# Mutating a nanobody against a PepSY domain

The surface this nanobody covered in the models joined two parts of its target: a loop near the start of the chain, and a loop running into a strand near the end. It offered hydrophobic side chains, exposed backbone and charges of both signs. The target was a PepSY domain-containing protein from a mine drainage metagenome.

Target sequence: MRIRHIVIAISLVTLSTPLLARTFNCTNLDKAHWLPAGEMQNKLVQQGYQVISLNPDNTCYKAVLKTRNGQKFEGIYDPVEGHPLRRQSM

Starting nanobody: QVQLQESGGGLVQPGGSLRLSCAASGSIARPDTMGWYRQVPGKERELVATIFIDGEPHFADSARGRFTISRGNAKNTVYLQMNNLKPEDTAVYYCWSHGDRGGRGNTWGQGTQVTVSS

A model of the two together, with the target as the first chain:
Amino acid sequence: MRIRHIVIAISLVTLSTPLLARTFNCTNLDKAHWLPAGEMQNKLVQQGYQVISLNPDNTCYKAVLKTRNGQKFEGIYDPVEGHPLRRQSM
Amino acid sequence: QVQLQESGGGLVQPGGSLRLSCAASGSIARPDTMGWYRQVPGKERELVATIFIDGEPHFADSARGRFTISRGNAKNTVYLQMNNLKPEDTAVYYCWSHGDRGGRGNTWGQGTQVTVSS
């Protein structure tokens, strides 16, 4: 009986990013508390990025950015205070 | 609930190195993201580096190439190795974490002073 609960929970799949991605949460605050997209974009430009795109995605802002040396990456940002939470190279 | 304790700050000459450490403790010891911000008096707190739980780092331009960031094996600590320090790196360095409660919430440490002076 107990074994069934454990097997289902783990599924042994190195439950890395897929489970974290489905439960990943940037904020529990509603969108009234989010930085307006323009302000978020301004923060990213001030950090030295060219902003290719910036869109809400679930509880996050997802941005495609280009560095000064031309490298593109995707960033996941806390939409309330604008903290970078995760970066993926493209 | 989650507390961050920094250590490793101090006085160093230009060109020197320091290693900052930060330990998370409390009810959730494995934040999704940990990192470092710094603040010069009279200025806003600025990003230095962050690192996700899988080890993927993110650096501000001022830190790239000179600093490295890593997490301990238990994922509850973050280290900032600062090399080739310059007077401009003088600031209070704050440990920061996100996701200490189901992927939400920000936590700040109390800060550790780094002074780079000849």

Residues are numbered sequentially along each chain, not by an antibody scheme. All structures and changes in binding described here were computed, and none was measured. Each mutant was built on the current lead, initially the starting nanobody, and compared with it.

## Thr50 to Met

The nanobody's Thr50, in CDR2, only grazed target Pro84. With methionine there, predicted affinity hardly moved, and the lead stayed. Met50 lay against Pro84 in a shifted pose, but the closer contact brought no evident gain.

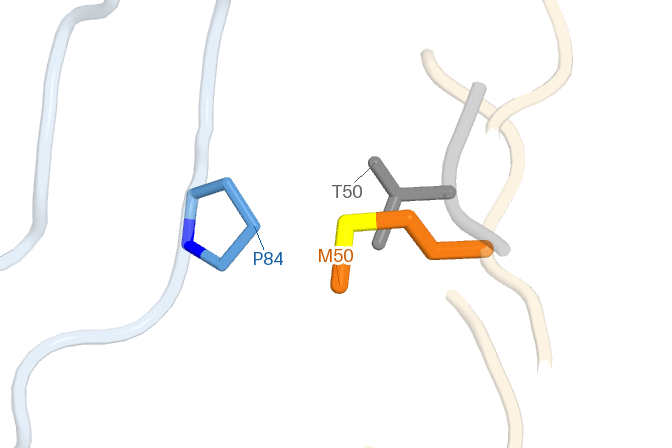
Thr50 to Met beside target Pro84, with the old side chain gray, the new one orange and the target blue. Only one of the repeated predictions is pictured each time, with dashes for its possible hydrogen bonds; some don't hold up in repeat predictions, and the text doesn't count them.

## Trp96 to Leu

In CDR3, Trp96 rested on the target's His83 and Leu85. The leucine mutant ranked lower and could not be placed reliably on the target. Spanning both residues may take a broad ring.

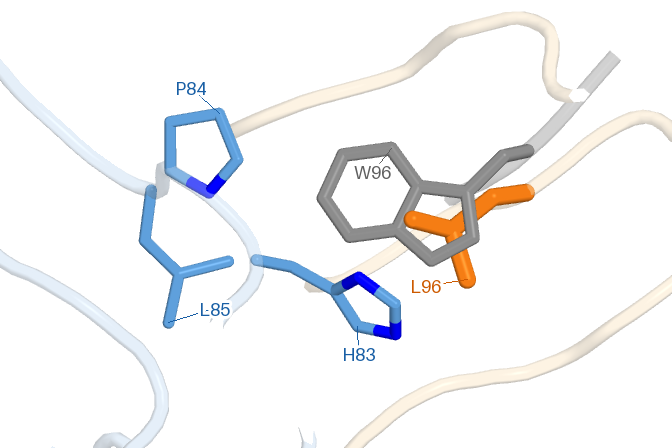
Trp96 to Leu near target His83, Pro84 and Leu85.

## Phe52 to Leu with His98 to Gln

Phe52 in CDR2 touched target Arg86, while His98 in CDR3 contacted target Cys26 and Leu85 and hydrogen-bonded to the Cys26 backbone. Replacing both was predicted to impair binding. No dependable pose emerged, and neither mutation could be singled out.

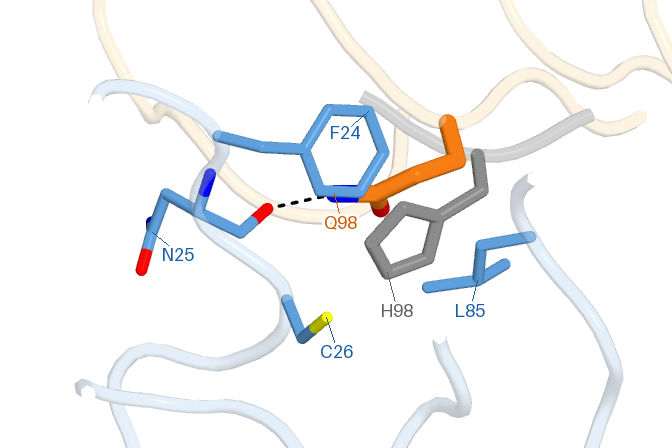
His98 to Gln near target Phe24, Asn25, Cys26 and Leu85.

## Thr33 to Lys

Thr33, in CDR1, sat against target Leu85 and hydrogen-bonded to its backbone. The calculation disfavored lysine and left the binding mode uncertain. A long, charged side chain probably fitted poorly so close to the target's main chain.

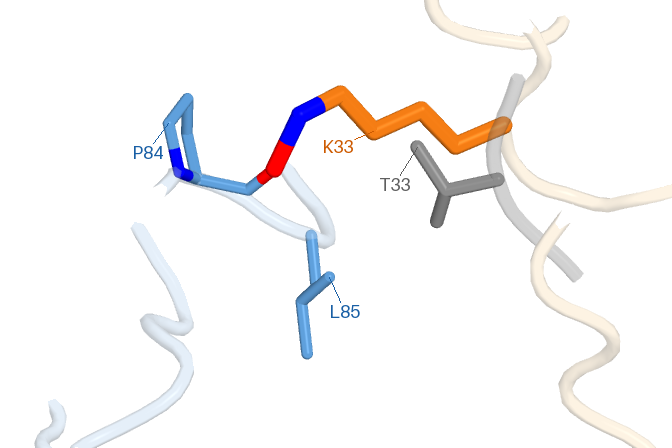
Thr33 to Lys near target Pro84 and Leu85.

## Thr33 to Ser

Serine kept the hydroxyl of the same threonine but dropped its methyl group. Predicted affinity rose, and this mutant became the current lead. Ser33 still touched target Leu85 but now bonded to the Pro84 backbone, and the nanobody's Phe59 backbone gained a hydrogen bond to target Tyr49. The smaller side chain may have let the surfaces settle together.

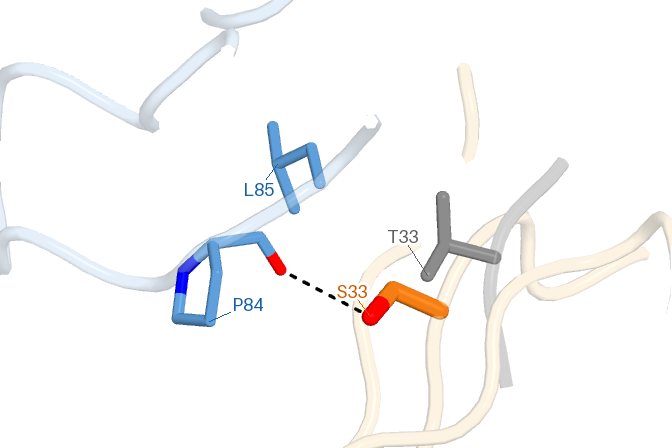
Thr33 to Ser beside target Pro84 and Leu85.

## His98 to Trp

His98 had bridged target Cys26 and Leu85, with a hydrogen bond to the backbone of the former. Tryptophan was predicted to stabilize the complex greatly, and joined Ser33 in the lead. It gave up that bond but covered the target's Phe24, Asn25, Cys26 and Leu85, so burying more surface was the likely benefit. Elsewhere, the nanobody's Asp54 gained a salt bridge to target Arg87, and its His58 switched its hydrogen bond from target Tyr49 to Tyr77.

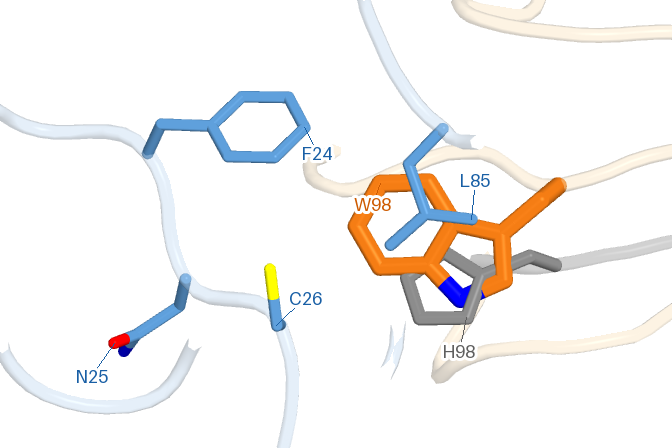
His98 to Trp among target Phe24, Asn25, Cys26 and Leu85.

## Asn106 to Arg

Asn106 in CDR3 hydrogen-bonded to target Glu81. With arginine, predicted affinity fell. Arg106 formed a salt bridge with target Asp78, but the pose moved, separating the nanobody's Asp32 from target Phe24 and its Leu47 from target Pro84. In this background, the new charge pairing apparently did not repay the rearrangement.

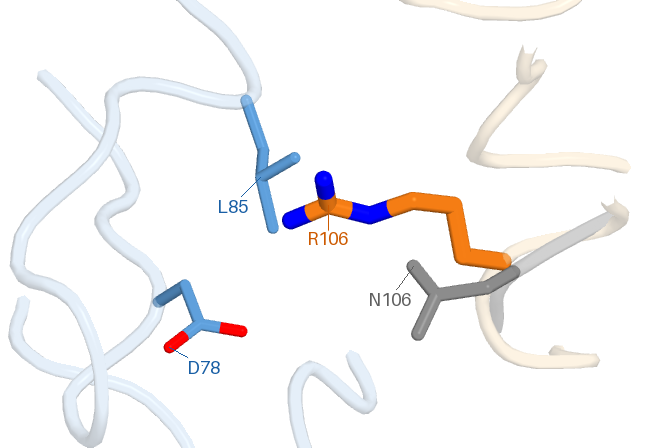
Asn106 to Arg near target Asp78 and Leu85, with the old binder laid onto the new pose.

## His58 to Tyr

In CDR2, His58 lay against target Tyr49, Tyr77 and Pro84, hydrogen-bonding to Tyr77. The tyrosine mutant ranked far lower. Of those partners only Pro84 remained, and the nanobody shifted, suggesting that the longer ring could not take histidine's place among the target's tyrosines.

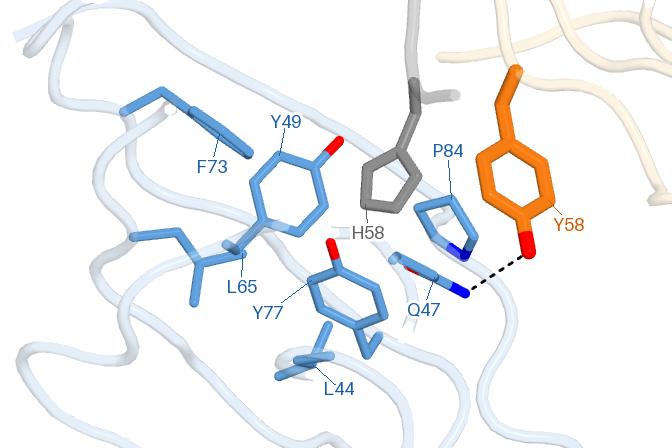
His58 to Tyr with target Leu44, Gln47, Tyr49, Leu65, Phe73, Tyr77 and Pro84.

## Ser33 to Gly

The lead's Ser33 bonded to the target's Pro84 backbone and touched Leu85. Removing its side chain was predicted to impair binding severely, and no trustworthy pose was found. Taken with threonine and lysine, this suggested that the position needed a compact side chain with a hydroxyl, though extra loop flexibility could also have hurt.

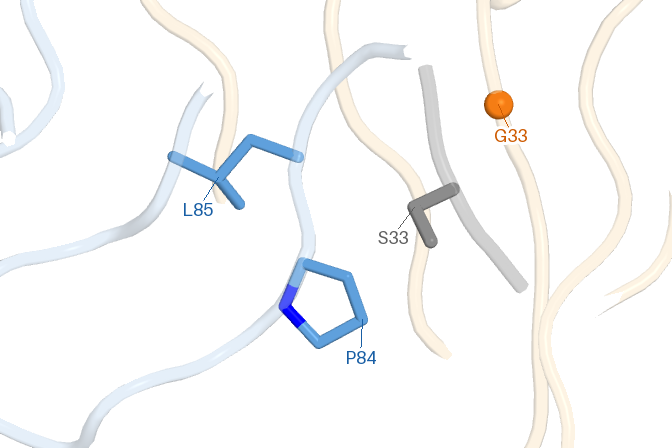
Ser33 to Gly near target Pro84 and Leu85.

## Phe52 to Leu

By now the nanobody's Phe52 stretched along target Pro84, Leu85, Arg86 and Arg87. Leucine, introduced alone, was disfavored by the calculation. It lost Arg86, and in the altered pose the nanobody's Tyr37 no longer lay against target His83. The smaller side chain seemed to support this lead's arrangement less well.

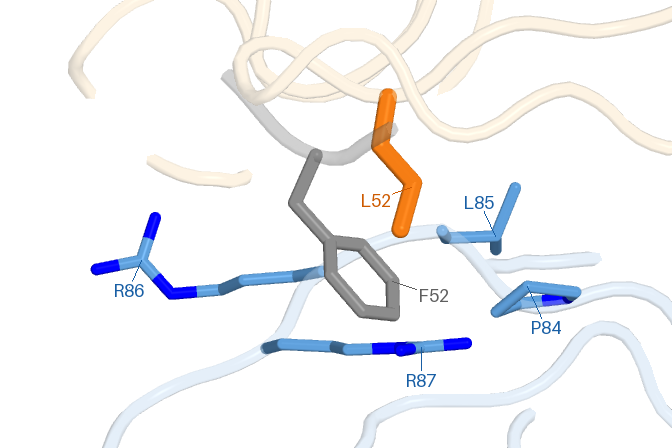
Phe52 to Leu along target Pro84, Leu85, Arg86 and Arg87.

## Phe52 to Gln

Next, a polar amide replaced the same ring along that target stretch. Predicted affinity fell steeply. The pose shifted and Gln52 reached only Pro84, consistent with a site that preferred a hydrophobic partner for Leu85 and the hydrocarbon part of Arg87.

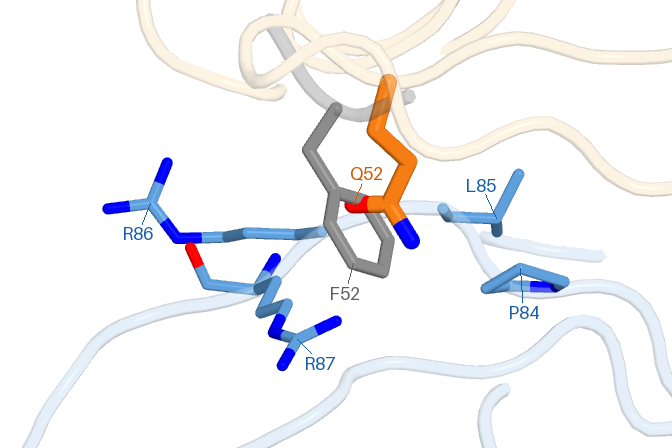
Phe52 to Gln near target Pro84, Leu85, Arg86 and Arg87.

## Asp54 to Tyr

Asp54 in CDR2 held a salt bridge with target Arg87. Tyrosine was predicted to destabilize the complex substantially. It found no lasting partner, and the nanobody's His58 and Asn106 also lost their hydrogen bonds to the target. Removing the negative charge opposite Arg87 was the likeliest cause.

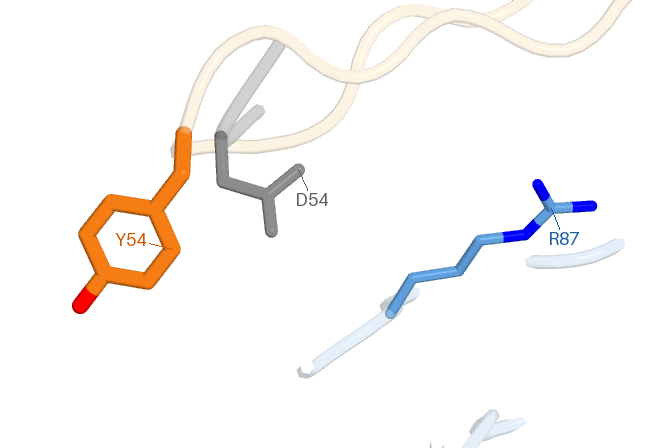
Asp54 to Tyr near target Arg87.

## Arg101 to Val

Arg101 in CDR3 had no persistent contact with the target. The valine mutant ranked about level with the lead and was not kept. Val101 made no lasting contact either, as might be expected of a peripheral position.

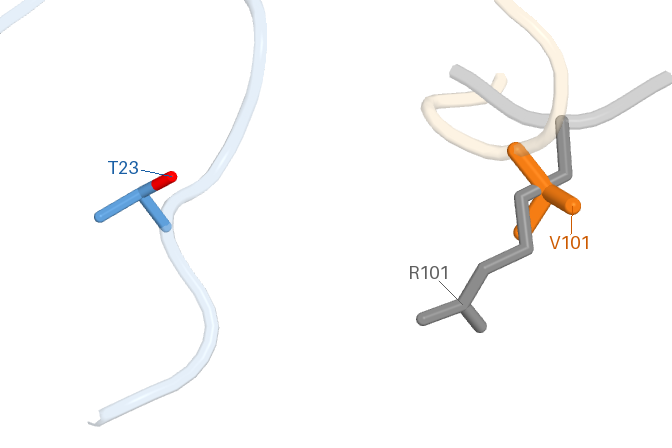
Arg101 to Val near target Thr23.

## Asp100 to Arg

Its CDR3 neighbor Asp100 touched target Phe24 and hydrogen-bonded to the Asn25 backbone. Reversing the charge left predicted affinity essentially unchanged, so the lead stood. Arg100 kept neither contact, which suggested that they had contributed little.

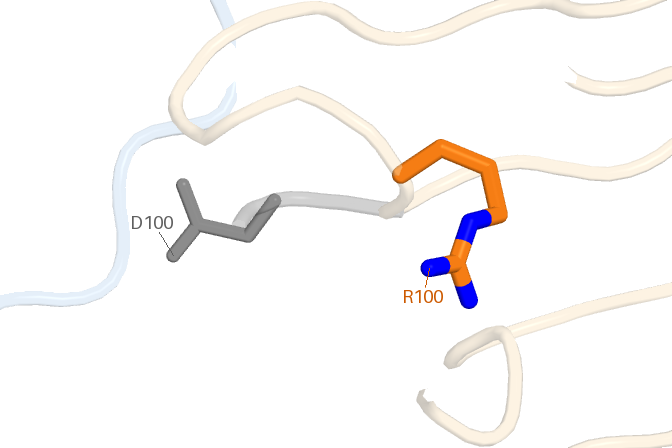
Asp100 to Arg, with the old binder laid onto the new pose and no target residue close enough to draw.

## Phe52 to Leu with Asn106 to Arg

This mutant combined two earlier mutations, replacing the ring along target Pro84 to Arg87 and the amide bonded to target Glu81. Although each had ranked lower alone, together they were predicted to improve binding, and both entered the lead.

In a shifted pose, Leu52 contacted target Pro84, Leu85 and Arg87. Arg106 paired with target Asp78 as before, but now also hydrogen-bonded to target His83 and the Cys26 backbone. The nanobody's Ser33 returned to bonding with the Leu85 backbone, and its Asp32 paired with target Arg86. Perhaps leucine allowed a position in which arginine could reach all these partners.

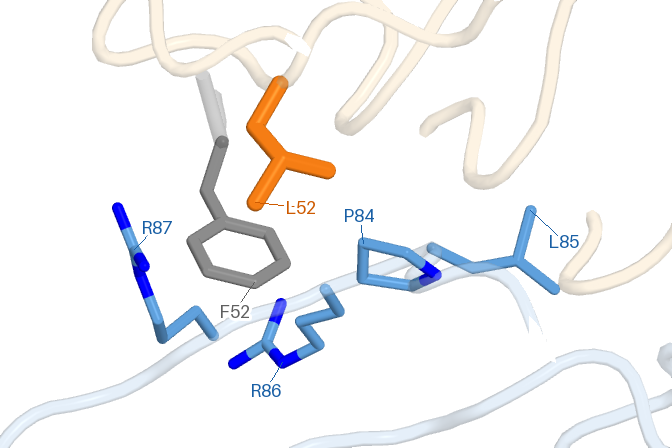
Phe52 to Leu in the double mutant, along target Pro84, Leu85, Arg86 and Arg87.

## Trp98 to Val

In the current lead, Trp98 touched target Phe24, Cys26, Ile76, Leu85 and Arg86 and bonded to the Asn25 backbone. Valine ranked lower, retaining only Phe24 and Leu85. Nearby CDR3 backbone gained hydrogen bonds to target Arg86, but these apparently could not replace the large ring.

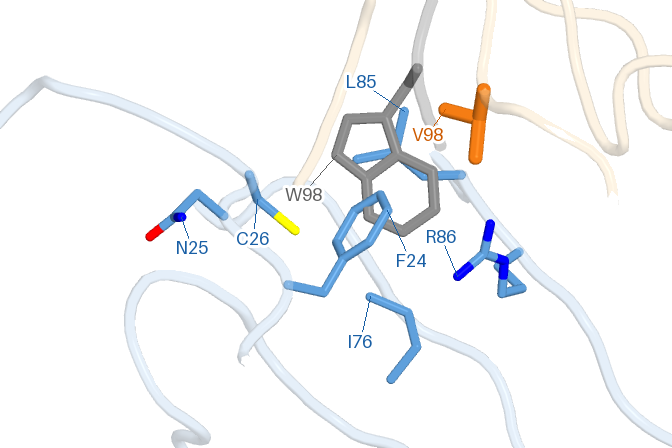
Trp98 to Val among target Phe24, Asn25, Cys26, Ile76, Leu85 and Arg86.

## Glu56 to Thr

Glu56 in CDR2 lay against target Arg87 and formed a salt bridge with it. The calculation had no clear preference between it and threonine, and glutamate stayed. Thr56 kept the contact and offered a hydrogen bond, perhaps enough with the nanobody's Asp54 still present.

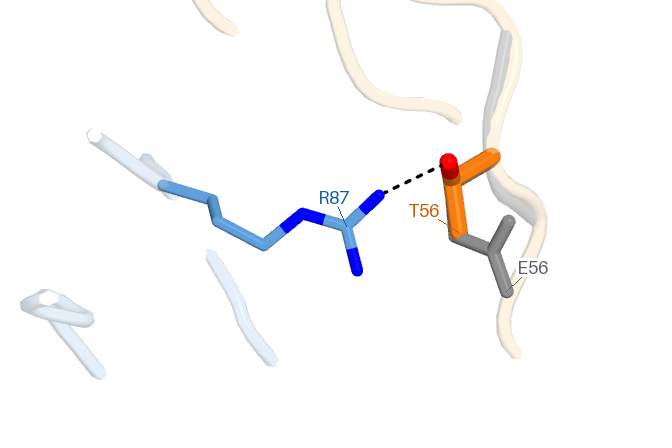
Glu56 to Thr beside target Arg87.

## Trp98 to Ala with Arg104 to Tyr

Trp98 spanned the patch from target Phe24 to Leu85. Arg104, also in CDR3, touched target Phe24, bonded backbone to backbone with Asn25, and sat near the like charge of Arg22. Predicted affinity dropped when both were replaced. Tyr104 preserved the Phe24 and Asn25 contacts without the repulsion, whereas Ala98 reached only Leu85. Given the valine result, losing tryptophan was a plausible cause, but neither mutation was tested alone.

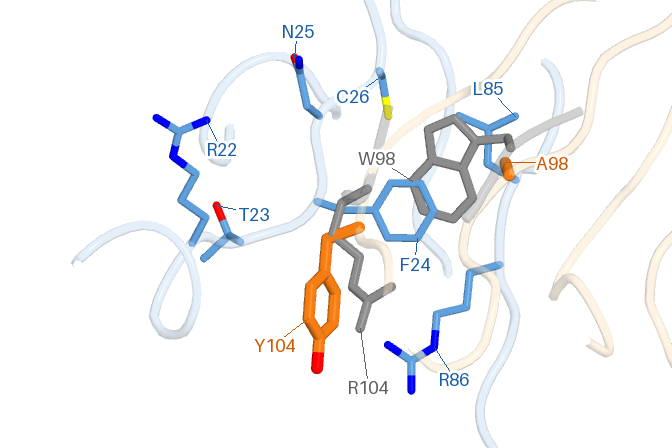
Trp98 to Ala and Arg104 to Tyr near target Arg22, Thr23, Phe24, Asn25, Cys26, Leu85 and Arg86.

## The resulting nanobody

The best design carried Thr33 to Ser, Phe52 to Leu, His98 to Trp and Asn106 to Arg. It ranked far above the start, with a confidently modelled interface.

Final sequence: QVQLQESGGGLVQPGGSLRLSCAASGSIARPDSMGWYRQVPGKERELVATILIDGEPHFADSARGRFTISRGNAKNTVYLQMNNLKPEDTAVYYCWSWGDRGGRGRTWGQGTQVTVSS

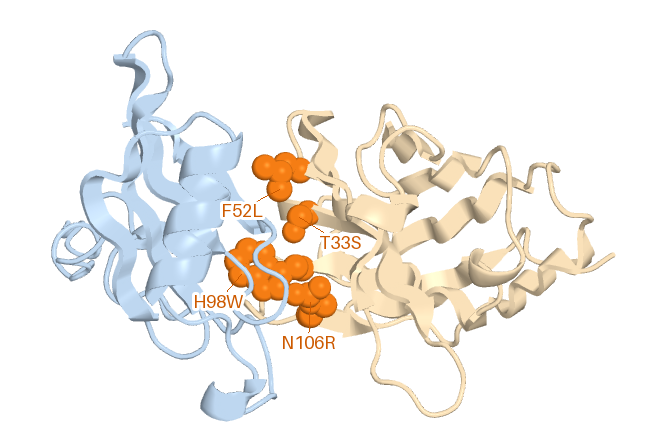
The final complex, with the target pale blue, the nanobody pale orange and side chains differing from the start as orange spheres.

## What this target wants

The predictions favored covering the target from His83 to Arg87 while reaching across to Phe24 through Cys26. Large aromatics on the nanobody suited this: Trp96 over His83 and Leu85, and Trp98 linking the two regions. Position 33 did best with a small hydroxyl side chain facing the target backbone, and position 58 with histidine over tyrosine. An acid at 54 was favored opposite target Arg87, while 50, 56, 100 and 101 tolerated the substitutions tried.

Position 52 called for a hydrophobic residue matched to 106: phenylalanine with asparagine or, better, leucine with an arginine reaching target Asp78. The calculations argued against making only half of that swap, shrinking either tryptophan, placing lysine or glycine at 33, putting glutamine at 52, or trading the charge at 54 for tyrosine.